# A nanobody against ribosomal protein S16

A tyrosine on a short strand marks this site on 30S ribosomal protein S16 from the Microgenomates group. Charged residues flank it, a helix follows it, and the target's C-terminal tail lies nearby.

Target sequence: MLTIRLTPIGKKHQRHYRIVVMPARSKLTGIPIATLGTPDKYDAKALADWITKGAQPSLKIREICKIS

Starting nanobody (VHH): EVQLVESGGGLVQAGDSLRLSCTASGRTLSTFVTAWFRQAPGKEREFVSVIIWALGRTDYADSVRGRFSISADSAKNTVYLQMNSLKPEDTAVYYCAVSSWYHRRSYPREDTYEHWGQGTQVTVSS

Predicted structure:
């Protein structure tokens, strides 16, 4: 099962987040299947395509991208 | 490479309606975030409206909300701006612009758009 979630990058106190597609229960440091951008700049088409293919967006992703 | 062509501009009286079209060639508009901007004489270019095709979402500048409507026709590779209840202050050159990325907080900024059309003149007389 695939999920769409935020993964932190960068050092403590300077964390930035990326929107990634990953297998469920993968560690945050795992290699993502796809990288879709950041919360403020992302590939909306790719996001929609992954959801159509069954990837499950996290609650935070649903809030950021306004998905029900 | 994408090329954008606006059409549908003209001279109308206050209270009239116009529909602008932005047609793309070279690339499918459904892969883009598409926006309308306008520039009145002596003013800086300002945001009018945006459509995020993949998410089915739209937004509008406060000055046009409720009067203008953005829509899309994928079969014609065209984005429309329906402008109702036109006012003299809507007089401007209208431009369409596209980006491959959705800029969640900065899509009203013109520097987030990668490709622009040449513009179409809209003149609203009182």
């Amino acid at each position: 099962m695939l999920t769409i979630r935020l993964t932190p990058i960068g050092k403590k106190h300077q964390r930035h987040y990326r929107i990634v597609v990953m297998p469920a229960r993968s560690k945050l440091t795992g290699i993502p299947i796809a990288t879709l951008g950041t919360p403020d700049k992302y590939d909306a088409k790719a996001l929609a395509d992954w959801i159509t293919k069954g990837a499950q967006p996290s609650l935070k992703i649903r809030e950021i991208c306004k998905i029900s | 490479e994408v090329q954008l062509v606006e059409s549908g501009g003209g001279l109308v009286q206050a209270g009239d309606s116009l529909r602008l079209s932005c047609t793309a060639s070279g690339r499918t508009l459904s892969t883009f975030v598409t926006a309308w901007f306008r520039q009145a004489p002596g003013k800086e270019r300002e945001f009018v409206s945006v459509i995020i095709w993949a998410l089915g979402r739209t937004d509008y500048a406060d000055s046009v909300r409720g009067r203008f409507s953005i829509s899309a026709d994928s079969a014609k590779n065209t984005v429309y701006l329906q402008m109702n209840s036109l006012k003299p202050e809507d007089t401007a050159v209208y431009y369409c612009a596209v980006s491959s990325w959705y800029h969640r907080r900065s899509y009203p900024r013109e520097d987030t758009y990668e490709h622009w059309g040449q513009g179409t003149q809209v003149t609203v007389s009182s």

All structures and binding outcomes here are computer predictions, not measurements. Numbering runs sequentially along each chain and follows no antibody scheme.

That tyrosine, target Y42, pairs backbone to backbone with Y102 in the binder's CDR3. Binder W101 covers target K41, Y42 and D43, while binder R104 and R105 form salt bridges with target D40. The binder's CDR2 meets the helix at target A44 and K45, and the tail at K66. Each mutant is built on and compared with the working design, the best so far, which is initially the starting nanobody.

## The CDR2 edge and the D40 salt bridges

I52L+R57S, both in CDR2, is predicted to weaken binding sharply. Binder I52 only grazes target A44, whereas R57 lies against target K66 and hydrogen-bonds to its backbone. Serine may be too short to keep that link, but the mutant cannot be placed reliably on the target, so its contacts are unknown.

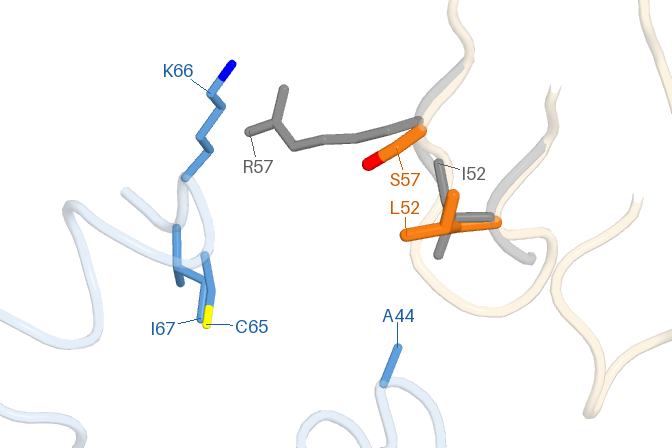
R57S and I52L overlaid on the earlier pose near target A44, K66 and I67, with old side chains gray, new ones orange and target residues blue. Here and below, any dashes link polar atoms that lie close in one sampled model; a bond that most other predictions lack is treated as absent in the text.

A large predicted weakening follows I52L+W53Q+A54V. Of these CDR2 residues, A54 is the most engaged, resting against target A44 and K45, while W53 has no lasting contact. No dependable pose emerges. Valine might crowd the helix in this arrangement, though its effect is not isolated.

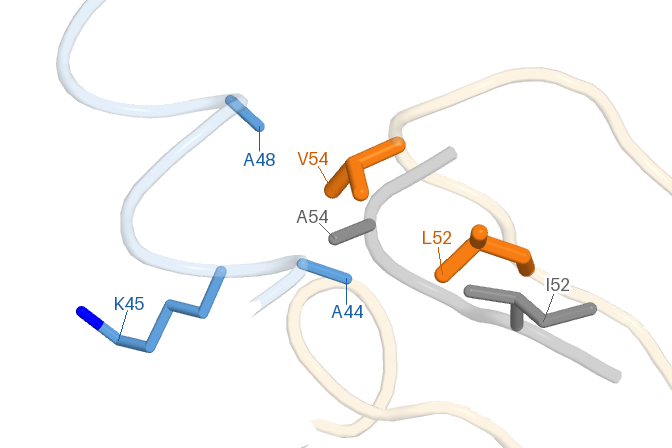
A54V and I52L beside target A44, K45 and A48.

S30I+R57G+R104S, spanning all three CDRs, is predicted to weaken binding greatly. Binder S30 merely brushes target K45, but R104 bonds to the backbone of target P39 and D40, touches I64 and pairs with the D40 charge. Losing both arginine side chains plausibly explains why no clear complex forms.

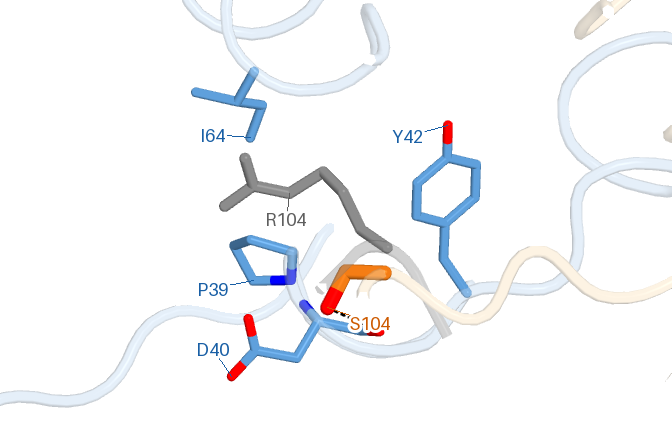
R104S among target P39, D40, Y42 and I64.

With A54V+R57S, predicted binding is much weaker. The replacements add bulk beside target A44 and K45 and shorten the side chain that reaches K66. Either could unsettle CDR2, and the uncertain pose cannot distinguish them.

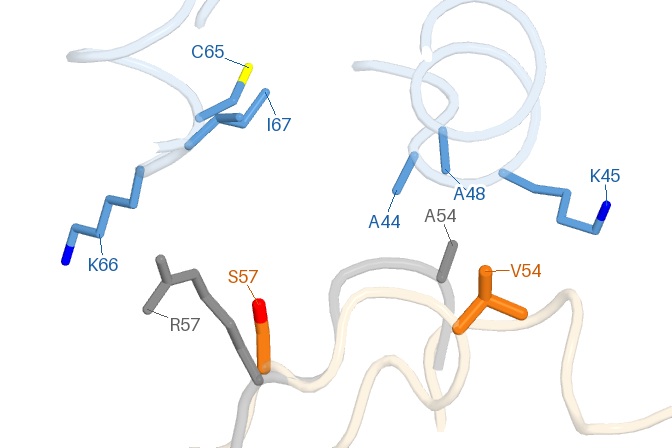
A54V and R57S overlaid on the earlier pose, near target A44, K45 and K66.

I52L+L55G+R57P is also predicted to weaken binding severely. Glycine removes the leucine side chain that meets target A44, and proline cannot reproduce arginine's reach to K66. Both also change backbone preferences, so a distorted CDR2 may underlie the lack of a settled pose.

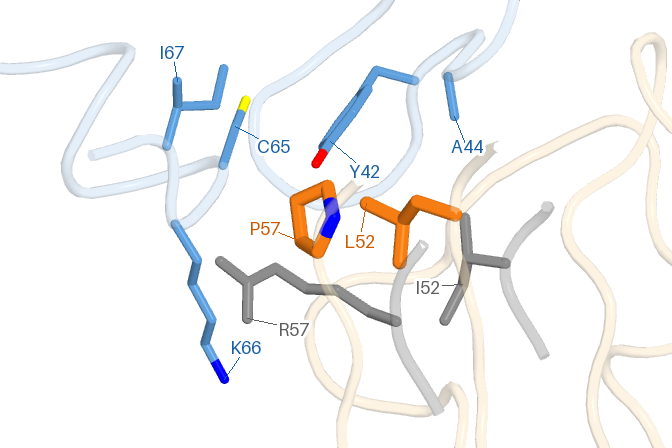
R57P and I52L with target Y42, A44, K66 and I67.

For L55V+R105Q, the prediction is far weaker binding. Valine shortens the CDR2 side chain touching target A44, and neutral glutamine in CDR3 cannot keep a salt bridge with target D40. Either loss could matter, and no trustworthy structure separates them.

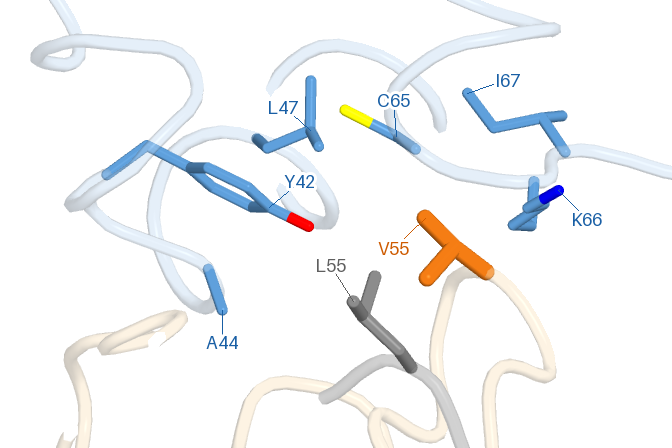
L55V near target A44, L47, C65 and K66.

A54F+R57V is expected to weaken binding markedly. A large ring replaces the methyl group against target A44 and K45, while valine has no side-chain donor for the K66 backbone. The binder's placement becomes uncertain, suggesting that added hydrophobicity is no substitute for fit.

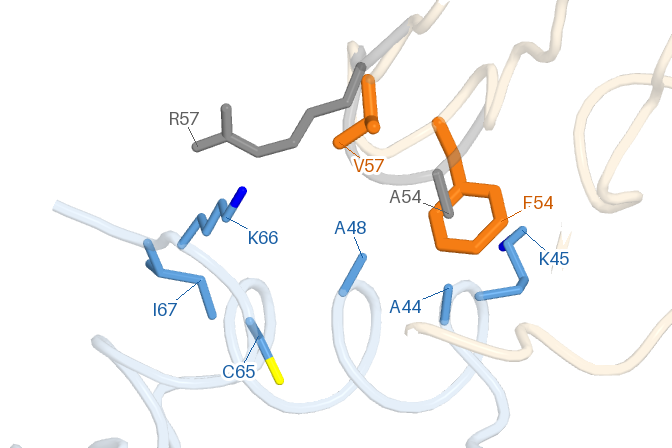
A54F and R57V superimposed on the earlier pose, by target A44, K45 and K66.

Computed binding weakens steeply with S30Y+R57W+R104G. Aromatic rings arrive near target K45 and K66, and glycine removes the CDR3 side chain that engages D40 and I64. Glycine may also loosen the backbone pairing with D40, although no reliable pose is available to show this.

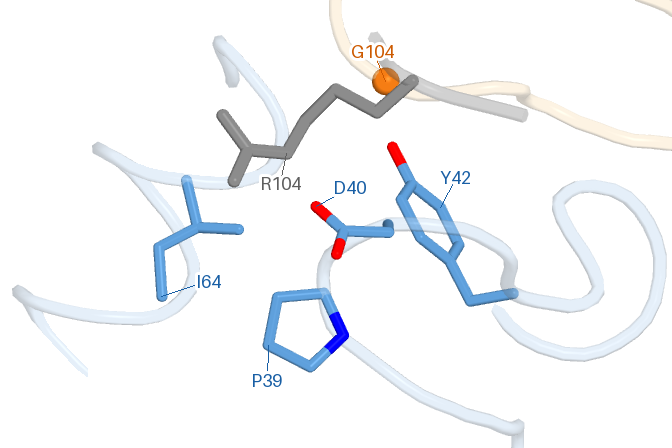
R104G opposite target P39, D40 and I64.

## CDR3 along the Y42 strand

S30D+Y102Q+H103M is predicted to weaken binding substantially. Binder Y102 and H103 lie against target Y42 and K41, respectively, and both rings give way to flexible chains. An aspartate in CDR1 could in principle attract target K45, but the mutant finds no definite position.

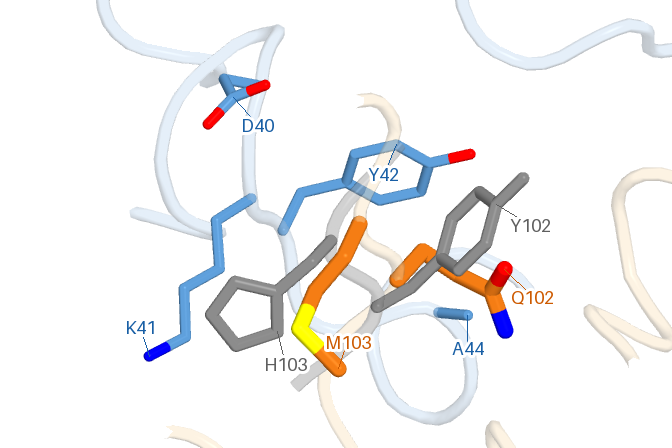
Y102Q and H103M along target D40, K41 and Y42.

W101V+H103Y brings a large predicted weakening. Tryptophan's broad face spans target K41, Y42 and D43, a surface that valine is probably too small to cover. The pose is unresolved, so the effect of a larger ring at binder position 103, beside target K41, remains unknown.

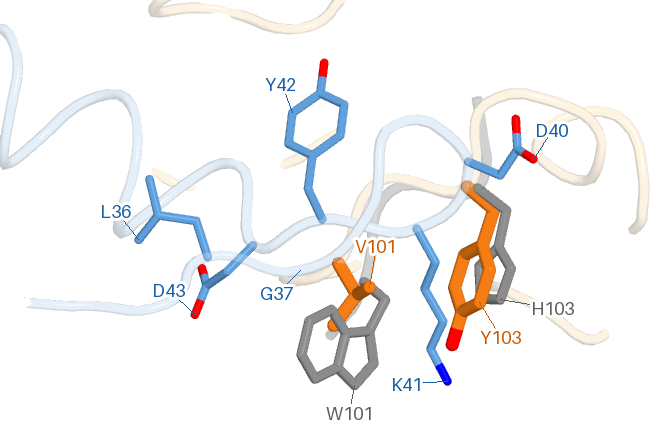
W101V and H103Y beside target K41, Y42 and D43.

In R57M+Y102L, binding is again predicted to weaken greatly. Methionine keeps much of arginine's length but cannot donate a hydrogen bond to target K66. Leucine could preserve backbone pairing with target Y42, yet offers no flat ring against it. No convincing complex results.

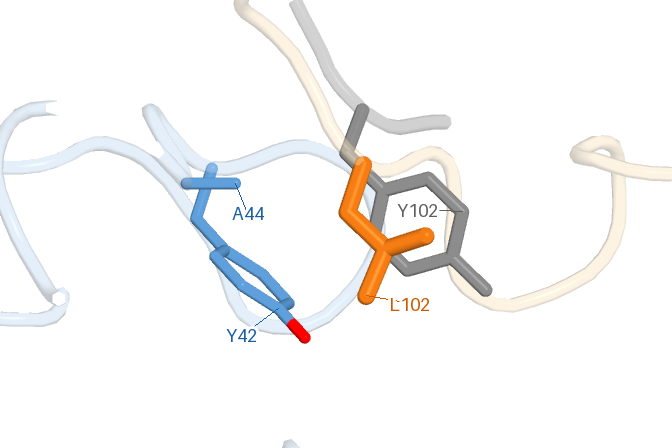
Y102L next to target Y42 and A44.

## The C-terminal tail and its neighbours

I52L+R57S+S106L is predicted to strengthen binding greatly, and becomes the working design. The binder shifts its pose. L52 now meets the hydrophobic target residue I67, while S57 touches K66 and I67 and hydrogen-bonds to the I67 backbone. Binder A54 and L55 leave their old partners at the start of the helix, and T31 in CDR1 gains a backbone bond with target K45 and contact with K45 and A48.

Since I52L+R57S alone is predicted to weaken binding, S106L makes the difference in this combination. Yet this CDR3 position has no lasting target contact as either serine or leucine. Its effect is presumably indirect, perhaps through loop shape.

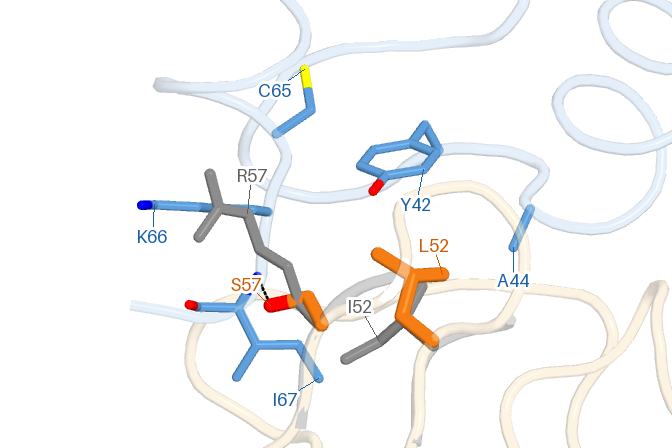
R57S and I52L near target A44, K66 and I67, with the old binder laid onto the new pose.

L52M+S57Q+S100I weakens predicted binding sharply, leaving no secure pose. Both CDR2 replacements lengthen side chains that fit against target I67. In the working design, S100 of CDR3 bonds backbone to backbone with target A44 and K45, a close approach that branched isoleucine might obstruct.

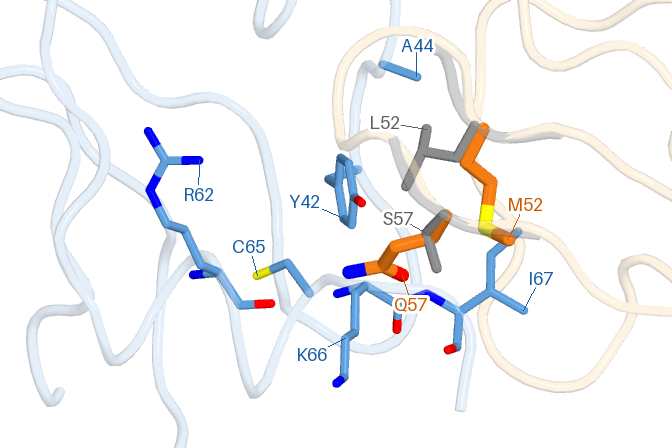
S57Q and L52M overlaid on the earlier pose, near target C65, K66 and I67.

Much weaker binding is predicted for I51W+Y102M+R104F. Binder Y102, which now touches both target Y42 and I67, loses its ring, and phenylalanine cannot replace the R104 salt bridge to target D40. Tryptophan adds bulk at a CDR2 position that only skims I67. With the pose undetermined, no single cause stands out.

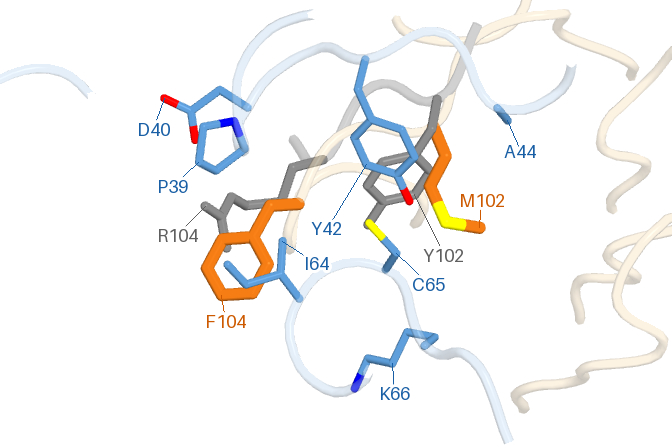
Y102M and R104F facing target D40, Y42 and I64.

L52W+S57R+H103Y is predicted to weaken binding heavily. W52 makes no persistent contact, and R57 touches target K66 without serine's bond to I67. Binder V50 and D59 also lose I67, A54 loses target L47, and R27 approaches the like charge of target K45. Because Y103 retains the contact with target K41, the likelier cause is that bulky CDR2 residues spoil the fit around I67.

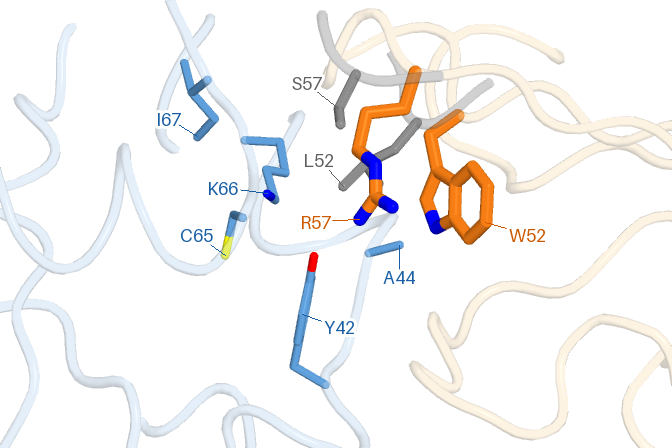
L52W and S57R around target C65, K66 and I67.

## The helix face from K45 to A48

For F32H+P108N, predicted binding weakens by a wide margin. H32 in CDR1 gains a contact with target K45 that phenylalanine lacks, while CDR3 position 108 has no steady contact before or after. The contacts do not explain the result; the original residues may support the loops internally.

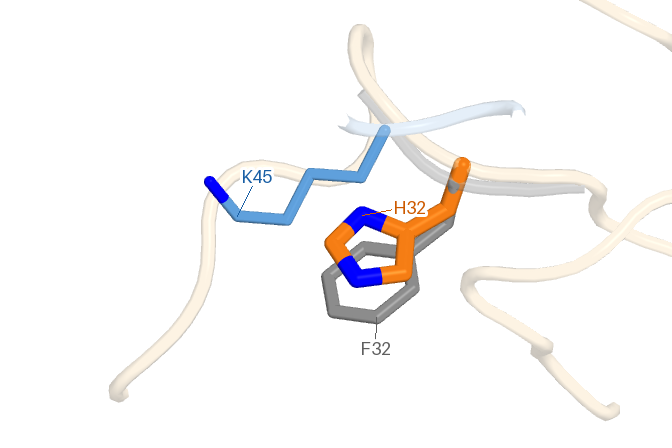
F32H beside target K45.

W53Q+A54V is predicted to strengthen binding, and both replacements join the working design. V54 meets target L47 and A48 as alanine does, possibly filling this nonpolar patch better, while Q53 remains without a stable partner. Elsewhere, binder R104 gains a hydrogen bond to target S68, though R27 nears the positive K45.

Neither replacement can be credited alone. The same pair accompanies a large predicted weakening when made with I52L on the starting nanobody, which suggests that its value depends on the shifted pose.

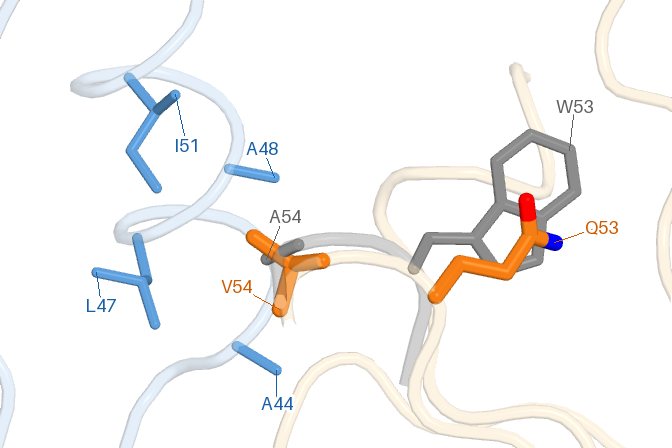
A54V and W53Q by target A44, L47, A48 and I51.

## Around I67 and across the strand

L52I+T58L+Y107I is predicted to weaken binding drastically. Binder L52 in CDR2 and Y107 in CDR3 both press against target I67, with T58 at the fringe. All the replacements are hydrophobic, yet no firm pose survives, suggesting that shape matters here as well as nonpolar character.

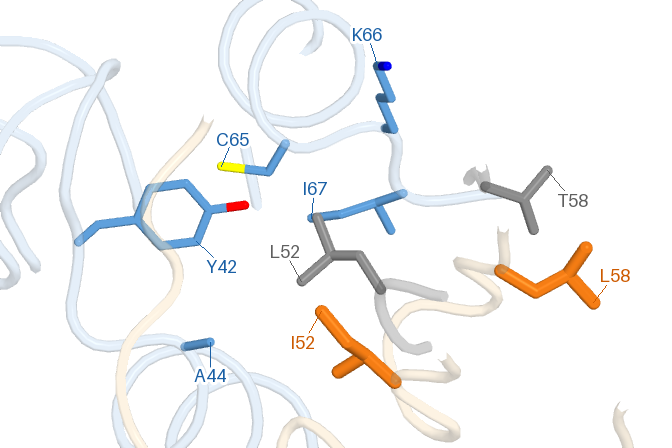
L52I and T58L near target Y42, K66 and I67.

With S57F+W101K, binding is expected to weaken strongly. Phenylalanine puts a bulky ring where a small hydroxyl-bearing residue bonds to the target I67 backbone. Lysine removes the aromatic cover over target K41, Y42 and D43 and may repel K41. The new contacts cannot be modelled with confidence.

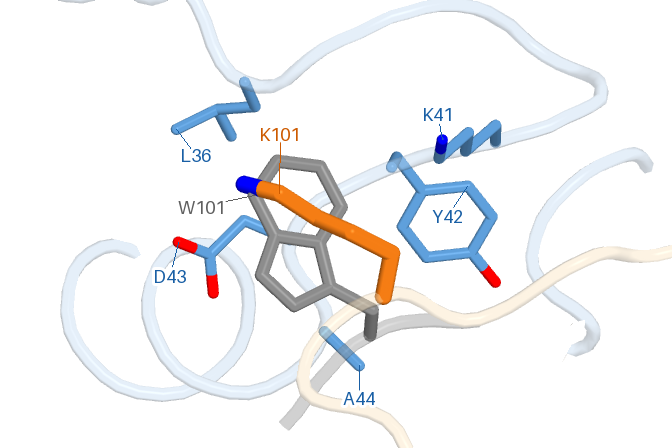
W101K against target K41, Y42 and D43.

## The interface as a whole

The best design overall carries I52L+W53Q+A54V+R57S+S106L. Its interface is confidently modelled, and it is predicted to bind far more strongly than the starting nanobody.

Final sequence: EVQLVESGGGLVQAGDSLRLSCTASGRTLSTFVTAWFRQAPGKEREFVSVILQVLGSTDYADSVRGRFSISADSAKNTVYLQMNSLKPEDTAVYYCAVSSWYHRRLYPREDTYEHWGQGTQVTVSS

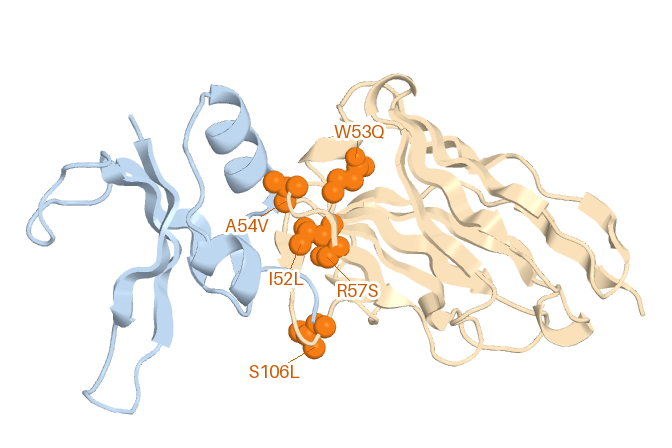
The final complex, with the target pale blue, the binder pale orange and side chains that differ from the start as orange spheres.

The predictions favor a binder that pairs with the target's strand while enclosing I67 in its tail. Along the strand, they favor broad aromatic residues at binder positions 101 and 102, and arginine at 104 to meet target D40. Binder T31 and S100 add backbone bonds to the start of the helix.

Binder V50, L52, S57, D59, Y102 and Y107 surround target I67. The preferred combination has leucine at 52 and a small hydrogen-bonding residue at 57, together with L106, which appears to act indirectly. Moderately sized nonpolar residues at binder positions 54 and 55 suit the surface around target L47.

The predictions disfavor combinations that put bulky residues at binder positions 52 and 57, strip the CDR3 rings, remove the charges facing target D40, or disturb F32 and P108. Because every mutant carries several replacements, these preferences apply most safely to groups of residues in a particular pose.